# Refining a minibinder against a Streptomyces ANTAR domain protein

The target is an ANTAR domain-containing protein from *Streptomyces hirsutus*.

Target sequence: MGCAAGPAVDRARGLLMAAHGCDSDTAWLILREASRLSGAPLRTVAAAVTTDADRAGPRPPEEVRKALVTALAHHLRPPRAGTDPKGADPGTPHR

Starting minibinder: GPSPFDLAFREASQAQLIAADLRDEHGIFDPELDRLFDELFDTIMEGKRRIRAGKSARSRKNRRLLRKIRRLFRKIRRILRRMIALA

Structure prediction before any mutation:
């Protein structure tokens, strides 16, 4: 069984979707970028997104956490056409 | 139903998981794969955005994007085959 990353990645995608309101494809792109920025395997980044429920409790490496923050900021940008930099369009259905 | 770009995204994700397994279990990686996956996902996402904006899947630009996606998949699968043979 050499595909341990798949279920962990699926779980992390669901958590990102719930926490940030992004779609599943955006959640995948966040995980992918965080893995590239940190140099960590995808399974390690996915575990960092899930709480410590999947592991014996240790928090993720700092470089992985920083890469996730960067990837989240990069992929969850507000719409470019908005005049309000944050909290734009609460009444319009938008991702 | 799912667009051709939705199907391509799913296939690209599965291919990248295979590449990650080869890196993690066998120490076999190829920097060209990283570049190819970047371009593949960028191309897929452009197509998905165009569908969301109401552009037809049959438009000339969307057909051109799908041809590029198929070409990128061919390159990626060829590299993955070589890596699997080395493992």
């Amino acid at each position: 069984m050499g595909c341990a990353a798949g279920p962990a990645v699926d779980r992390a995608r669901g958590l990102l979707m719930a926490a940030h309101g992004c779609d599943s494809d955006t959640a995948w792109l966040i995980l992918r970028e965080a893995s590239r920025l940190s140099g960590a395997p995808l399974r390690t980044v996915a575990a960092a997104v899930t709480t410590d429920a999947d592991r014996a409790g240790p928090r993720p490496p700092e470089e992985v956490r920083k890469a996730l923050v960067t990837a989240l900021a990069h992929h969850l940008r507000p719409p470019r056409a908005g005049t309000d930099p944050k909290g734009a369009d609460p009444g319009t259905p938008h991702r | 139903g799912p667009s051709p770009f939705d199907l391509a995204f799913r296939e690209a994700s599965q291919a990248q998981l295979i590449a990650a397994d080869l890196r993690d279990e066998h120490g076999i990686f190829d920097p060209e794969l990283d570049r190819l996956f970047d371009e593949l996902f960028d191309t897929i996402m452009e197509g998905k955005r165009r569908i969301r904006a109401g552009k037809s899947a049959r438009s000339r630009k969307n057909r051109r994007l799908l041809r590029k996606i198929r070409r990128l998949f061919r390159k990626i699968r060829r590299i993955l085959r070589r890596m699997i043979a080395l493992a």

Every structure and outcome described here was computed, by predicting the complex and scoring its interface, and none was measured.

## 1. Positions 9 and 21

The first design combined two swaps in the binder's first helix: phenylalanine 9 to methionine and aspartate 21 to glutamate. It scored below the starting design, which therefore stayed the best design so far. Phe9 had rested against the target's Asp25, Trp28 and Leu29, while Asp21 only grazed Gly2 and Cys3. Neither new side chain was placed with confidence. Methionine is greasy but not aromatic, which may suit Trp28 less well, though the pair of swaps hides which one mattered.

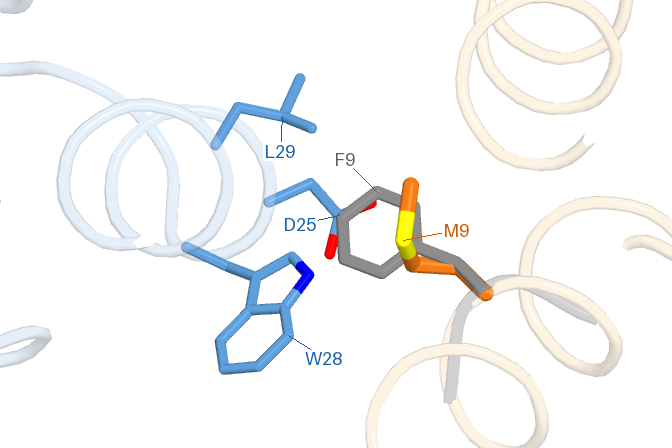
Phenylalanine 9 (gray) to methionine (orange), laid onto the earlier design's pose, with target residues Asp25, Trp28 and Leu29 in blue. Dashes in these pictures mark polar contacts in a single prediction; the text follows the consensus of the predictions, so the two can differ.

## 2. Positions 21 and 25

Next came aspartate 21 to asparagine with glutamate 25 to phenylalanine, both on helix 1. Predicted affinity decreased, and the starting design was kept. The original residues made only light contact with the target's first few residues: Asp21 with Gly2 and Cys3, Glu25 with Met1. The replacements had no reliable placement. Both swaps remove a negative charge, which may be a loss beside a target rich in arginine.

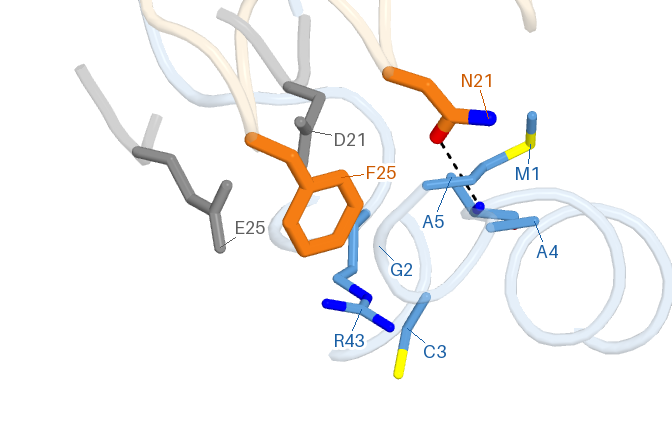
Aspartate 21 to asparagine and glutamate 25 to phenylalanine, near target residues Met1, Gly2, Cys3 and Arg43.

## 3. Position 37

Phenylalanine 37 to valine, on helix 2, was tested alone. The result is expected to be a weaker binder than the starting design, so the swap was dropped. Phe37 had touched the target's Arg32 only lightly, and valine's contacts could not be predicted with confidence. Valine is smaller, so it may simply reach Arg32 less well.

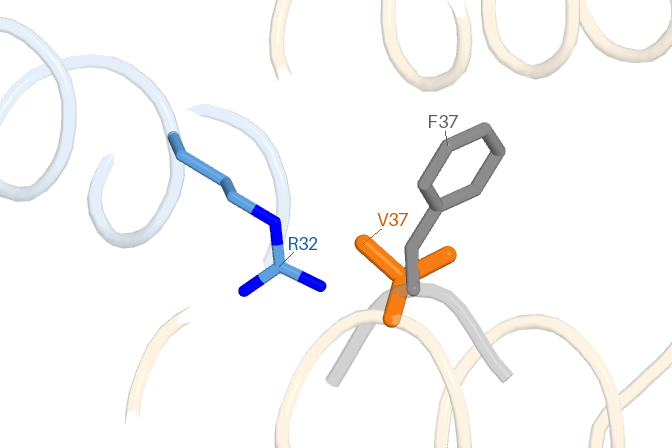
Phenylalanine 37 to valine, beside target residue Arg32.

## 4. Position 9

Here the only change was phenylalanine 9 to glutamate. The design scored far below the best so far, and Phe9 stayed. The aromatic ring had sat on Asp25, Trp28 and Leu29 of the target, and the model gave no dependable arrangement for its replacement. The likely reason is that a charged side chain is a poor partner for the greasy surfaces of Trp28 and Leu29.

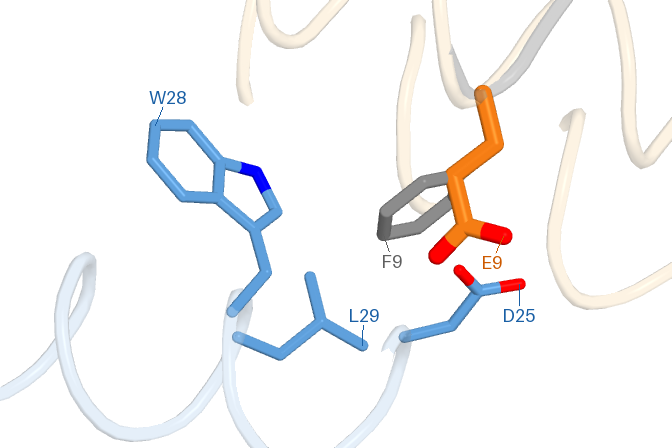
Phenylalanine 9 to glutamate, laid onto the earlier design's pose, with target residues Asp25, Trp28 and Leu29.

## 5. Positions 17 and 41

This design paired leucine 17 to valine on helix 1 with phenylalanine 41 to glutamate on helix 2. Predicted affinity decreased sharply, and neither swap was kept. Leu17 had packed against the target's Trp28, and Phe41 had covered Trp28, Leu29 and Arg32. Neither contact was confidently recovered. Together the swaps took greasy bulk away from Trp28, a plausible cause, but their separate effects are unknown.

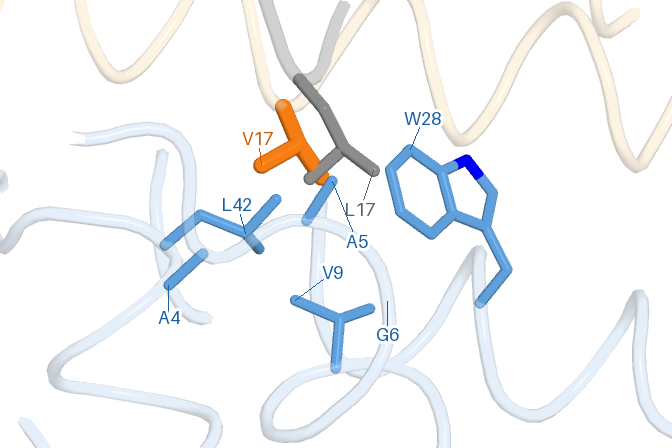
Leucine 17 to valine, near target residues Val9, Trp28 and Leu42.

## 6. Position 37

Position 37 was changed again, now phenylalanine 37 to glutamate. The design scored level with the best so far, so it did not replace it. Glutamate kept the same light touch on the target's Arg32. Elsewhere, the binder's Ile18 and Asp21 gained contact with Cys3, and Asp21's side chain formed a hydrogen bond to the backbone of Ala4. Glutamate's charge complements arginine's, which may offset the lost ring.

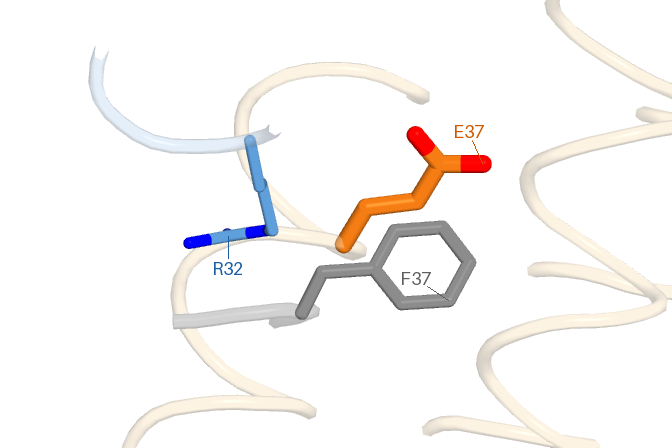
Phenylalanine 37 to glutamate, beside target residue Arg32.

## 7. Positions 33 and 38

Two helix 2 swaps were made together: leucine 33 to alanine and aspartate 38 to asparagine. The design scored above the starting one and became the best design so far, carrying both swaps forward. Leu33 had no steady contact with the target, and neither did Ala33. Asp38 had formed salt bridges with the target's Arg32 and Arg36; Asn38 hydrogen-bonded to the same two arginines. Those contacts alone do not explain the gain, and the two swaps were not separated.

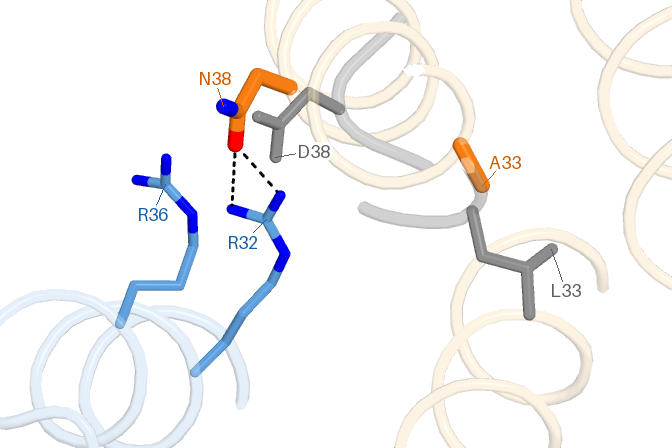
Aspartate 38 to asparagine and leucine 33 to alanine, with target residues Arg32 and Arg36.

## 8. Positions 21, 38 and 41

Three swaps followed: aspartate 21 to glutamate, asparagine 38 back to aspartate, and phenylalanine 41 to valine. This design is expected to be a much weaker binder, so Asp21, Asn38 and Phe41 all remained. Before the swaps, Asp21 hydrogen-bonded to the backbone of the target's Ala4, Asn38 to Arg32 and Arg36, and Phe41 packed on Trp28, Leu29 and Arg32. None of the replacements had a trustworthy position, and the contacts cannot say which swap did the harm.

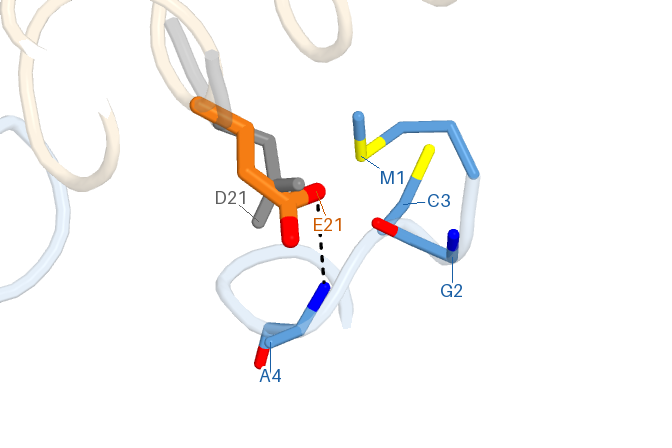
Aspartate 21 to glutamate, near target residues Gly2, Cys3 and Ala4.

## 9. Positions 16, 21 and 41

This design joined glutamine 16 to glutamate, aspartate 21 to glutamate and phenylalanine 41 to valine. Predicted affinity increased, and all three swaps were carried forward. Gln16 had packed on the target's Trp28 and Arg32 and hydrogen-bonded to Arg32; Glu16 kept the packing and formed salt bridges with Arg32 and Arg36. Glu21 packed on Cys3 and Ala4, and Val41 kept only Arg32. The new charge pairing at position 16 may account for the gain, but no design isolated it. Glu21 and Val41 had both appeared in the previous, poorer design, so their effect seems to depend on their surroundings.

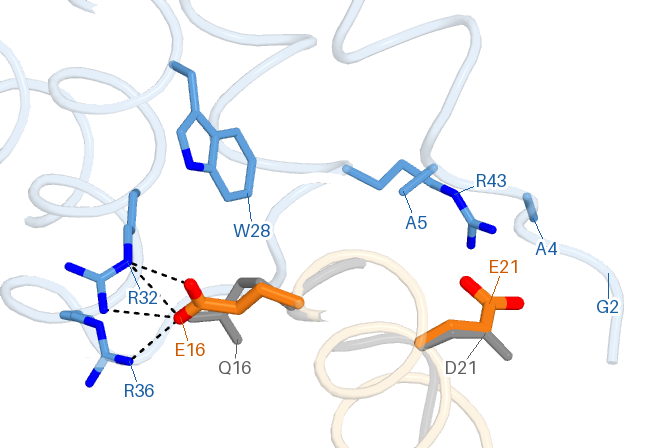
Glutamine 16 to glutamate and aspartate 21 to glutamate, with target residues Trp28, Arg32 and Arg36.

## 10. Positions 26 and 52

Histidine 26 to glutamate on helix 1 was combined with arginine 52 to lysine on helix 2. The score was essentially unchanged, and the best design so far stood. Neither original residue held a steady contact with the target in that design, and neither replacement gained one. That probably explains the flat result.

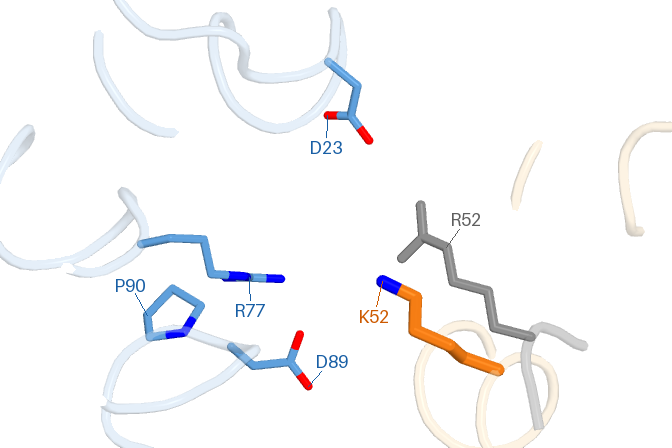
Arginine 52 to lysine, near target residues Asp23 and Asp89.

## 11. Positions 1, 10 and 23

Three swaps were made here: glycine 1 to proline in the leading loop, with arginine 10 to alanine and arginine 23 to lysine on helix 1. Predicted affinity held steady, and none was adopted. Positions 1 and 10 did not steadily touch the target before or after. Arg23 had brushed Ser35, Ala40 and Leu42, contacts that Lys23 lost. They were slight to begin with, so little may have been at stake.

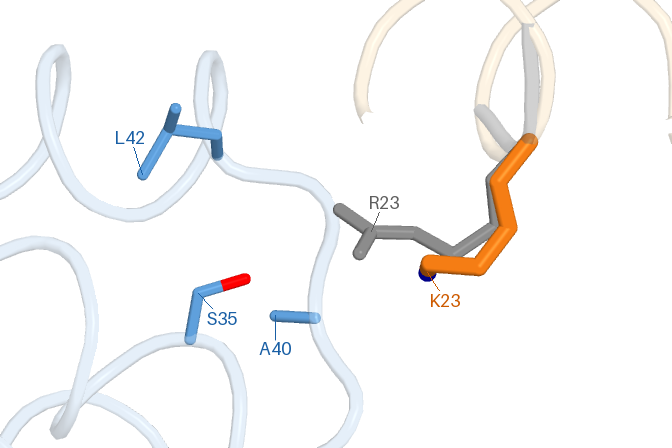
Arginine 23 to lysine, with target residues Ser35, Ala40 and Leu42.

## 12. Position 25

Glutamate 25 to lysine was tested alone on helix 1. The design scored below the best so far, and Glu25 was retained. Glu25 had formed a salt bridge with the target's Arg43, whereas Lys25 put a second positive charge close to it. Attraction replaced by repulsion is the likely explanation.

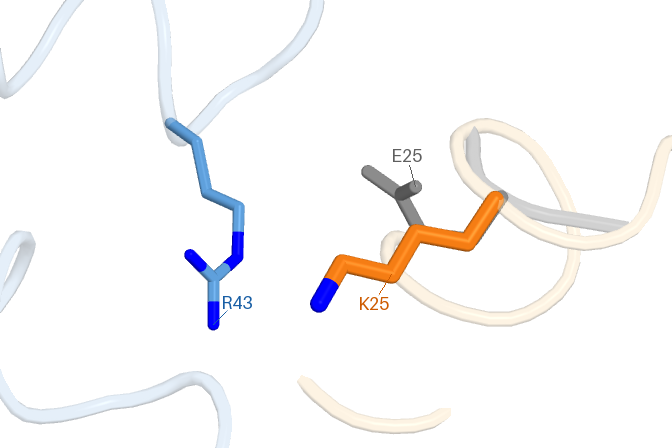
Glutamate 25 to lysine, beside target residue Arg43.

## 13. Positions 34, 41 and 48

Helix 2 received three swaps: aspartate 34 to glutamine, valine 41 back to phenylalanine, and lysine 48 to proline. The outcome was a large drop in predicted affinity, and all three were discarded. Phe41 did regain Trp28 and Leu29 alongside Arg32. However, Asp34 lost its salt bridge with the target's Arg36, Lys48 lost its own with Asp25, and Glu16 no longer paired with Arg36. The loss of these charge pairs may have outweighed the extra packing.

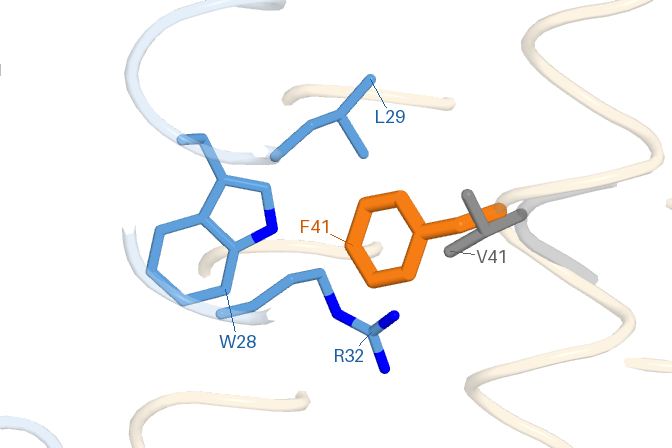
Valine 41 to phenylalanine, with target residues Trp28, Leu29 and Arg32.

## 14. Positions 13, 23 and 37

Serine 13 to leucine and arginine 23 to methionine, on helix 1, were joined by phenylalanine 37 to tyrosine on helix 2. This one is expected to be a far weaker binder, and the earlier residues stayed. Ser13 had packed on the target's Trp28, while Arg23 and Phe37 made only light contacts. The prediction settled on no clear position for any replacement, so the cause cannot be assigned.

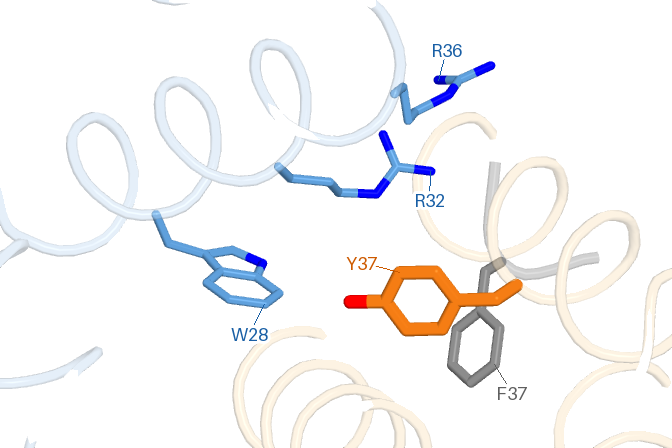
Phenylalanine 37 to tyrosine, near target residues Trp28, Arg32 and Arg36.

## 15. Positions 13, 16 and 23

Three helix 1 swaps came together: serine 13 to threonine, glutamate 16 to aspartate and arginine 23 to glutamate. The design scored far below the best so far and was not kept. Thr13 still packed on the target's Trp28, and Glu23 even gained a salt bridge with Arg43. Yet Asp16 kept its salt bridge with Arg32 but lost the one with Arg36, perhaps because aspartate is shorter. The whole binder also shifted, costing Leu17 its contact with Trp28 and Ala20 its contact with Leu42.

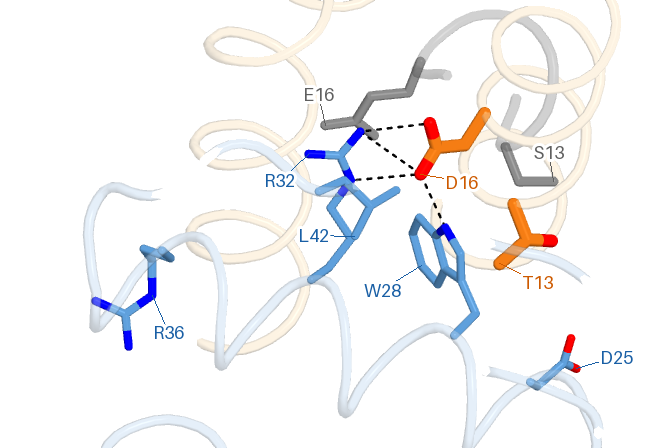
Glutamate 16 to aspartate and serine 13 to threonine, with target residues Trp28, Arg32 and Arg36.

## 16. Positions 9 and 48

Phenylalanine 9 to lysine was paired with lysine 48 to arginine. Predicted affinity decreased markedly, leaving the best design so far in place. Phe9 had packed on the target's Asp25, Trp28 and Leu29, and Lys48 had formed a salt bridge with Asp25. Neither set of contacts was confidently retained. Arginine keeps the positive charge at 48, so a charged residue in Phe9's greasy spot is the likelier problem, though this was not isolated.

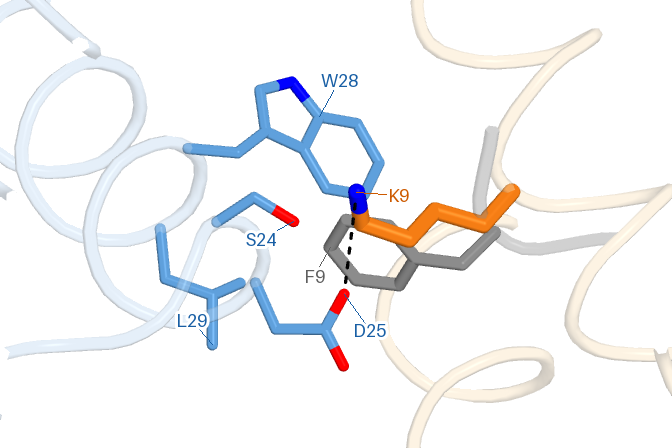
Phenylalanine 9 to lysine, near target residues Asp25, Trp28 and Leu29.

## 17. Positions 24, 25 and 37

This design carried aspartate 24 to lysine, glutamate 25 to aspartate and phenylalanine 37 to tyrosine. It scored far below the best so far, so all three were rejected. Asp24 had packed on the target's Pro41, with its side chain hydrogen-bonded to the backbone of Leu42, and Glu25 had paired with Arg43. The replacements' contacts were all uncertain. Lysine 24 adds positive charge near Arg43, which may have hurt, but the three effects are tangled.

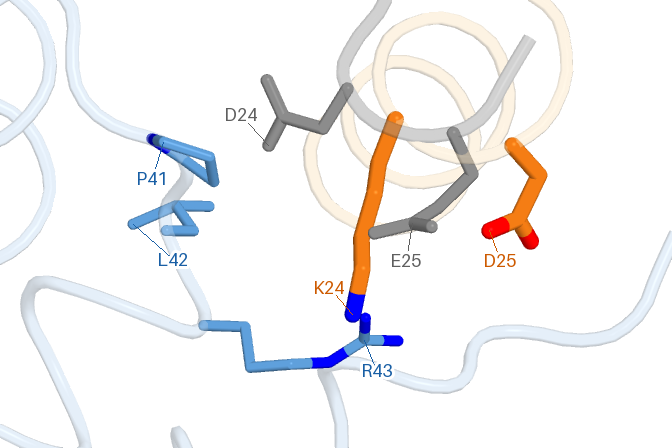
Aspartate 24 to lysine and glutamate 25 to aspartate, laid onto the earlier design's pose, with target residues Pro41, Leu42 and Arg43.

## 18. Position 20

A single swap on helix 1 was tested: alanine 20 to phenylalanine. The design scored above the best so far and took its place, with Phe20 carried forward. Ala20 had touched only the target's Leu42; Phe20 packed on Trp28, Arg32, Ser35, Arg36 and Leu42. Arg23 also gained hydrogen bonds to Ser35 and the backbone of Ala40, and Ile84 on helix 3 reached Met1. Glu16 and Leu17 gave up minor packing. The larger aromatic surface is the probable source of the gain.

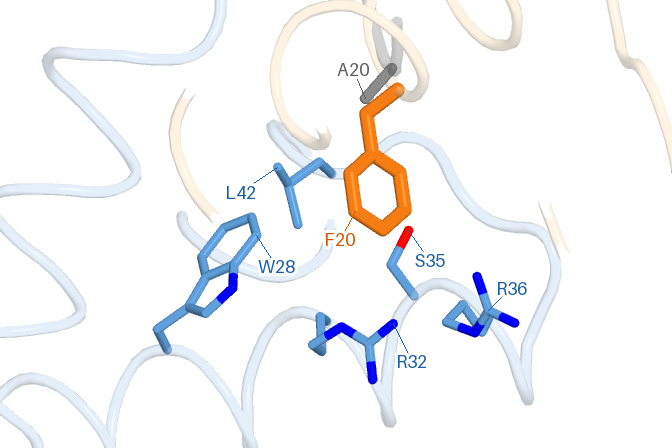
Alanine 20 to phenylalanine, with target residues Trp28, Arg32, Ser35, Arg36 and Leu42.

## 19. Positions 16, 21 and 41

Glutamate 16 to threonine, glutamate 21 to isoleucine and valine 41 to alanine were combined. The design is expected to be a much weaker binder, and none of the swaps was kept. Glu16 had held salt bridges with the target's Arg32 and Arg36, Glu21 had hydrogen-bonded to the backbone of Cys3, and Val41 had packed on Arg32. No replacement was confidently placed. Threonine and isoleucine carry no charge, so losing the pairing with the arginines is a reasonable suspect.

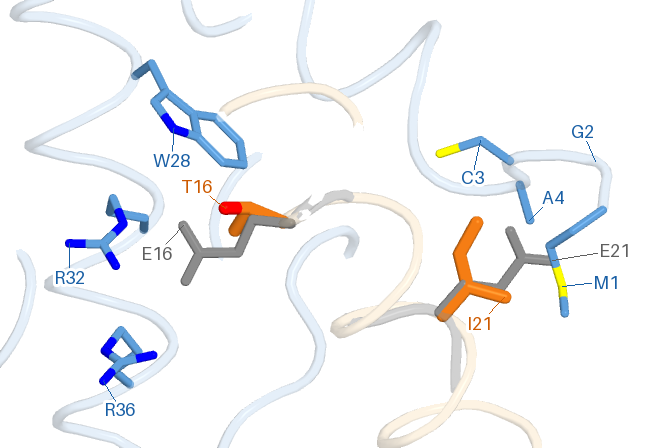
Glutamate 16 to threonine and glutamate 21 to isoleucine, laid onto the earlier design's pose, with target residues Cys3, Arg32 and Arg36.

## The best design and what this target wants

The overall best was the design with phenylalanine 20, which scored far above the start. It carries six swaps: Glu16, Phe20, Glu21, Ala33, Asn38 and Val41.

Final minibinder: GPSPFDLAFREASQAELIAFELRDEHGIFDPEADRLFNELVDTIMEGKRRIRAGKSARSRKNRRLLRKIRRLFRKIRRILRRMIALA

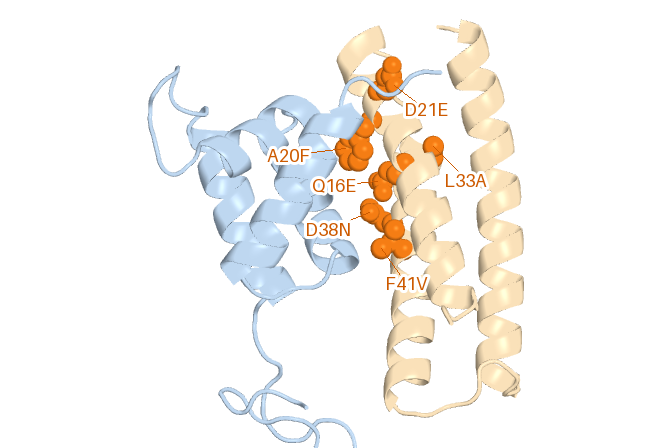
The whole final complex, with the target in pale blue, the binder in pale orange and the side chains that differ from the start as orange spheres.

The predictions favor a greasy, aromatic core around the target's Trp28. Phe9 and Phe20 carry the clearest evidence: glutamate at 9 was costly on its own, and phenylalanine at 20 helped on its own. Leu17 supports them, though its only replacement came alongside another swap. Position 41 is less settled. Valine sits in the best design, but its value changed with its neighbors.

Around that core, the target's arginines favor acidic or polar partners. Glu25 opposite Arg43 is the best-supported case, since lysine there scored worse by itself. Glu16 and Asp34 pair with Arg32 and Arg36, and Asn38 hydrogen-bonds to both, but those positions were tested only in combinations. Asp24 and Glu21 add hydrogen bonds to the target's backbone, with the same caution. Lys48 suits the acidic Asp25.

What the predictions advise against is charge in Phe9's place, positive charge facing Arg43, and swaps that remove several charge pairs at once. Positions that never touch the target, such as 10 and 26, offered little to gain.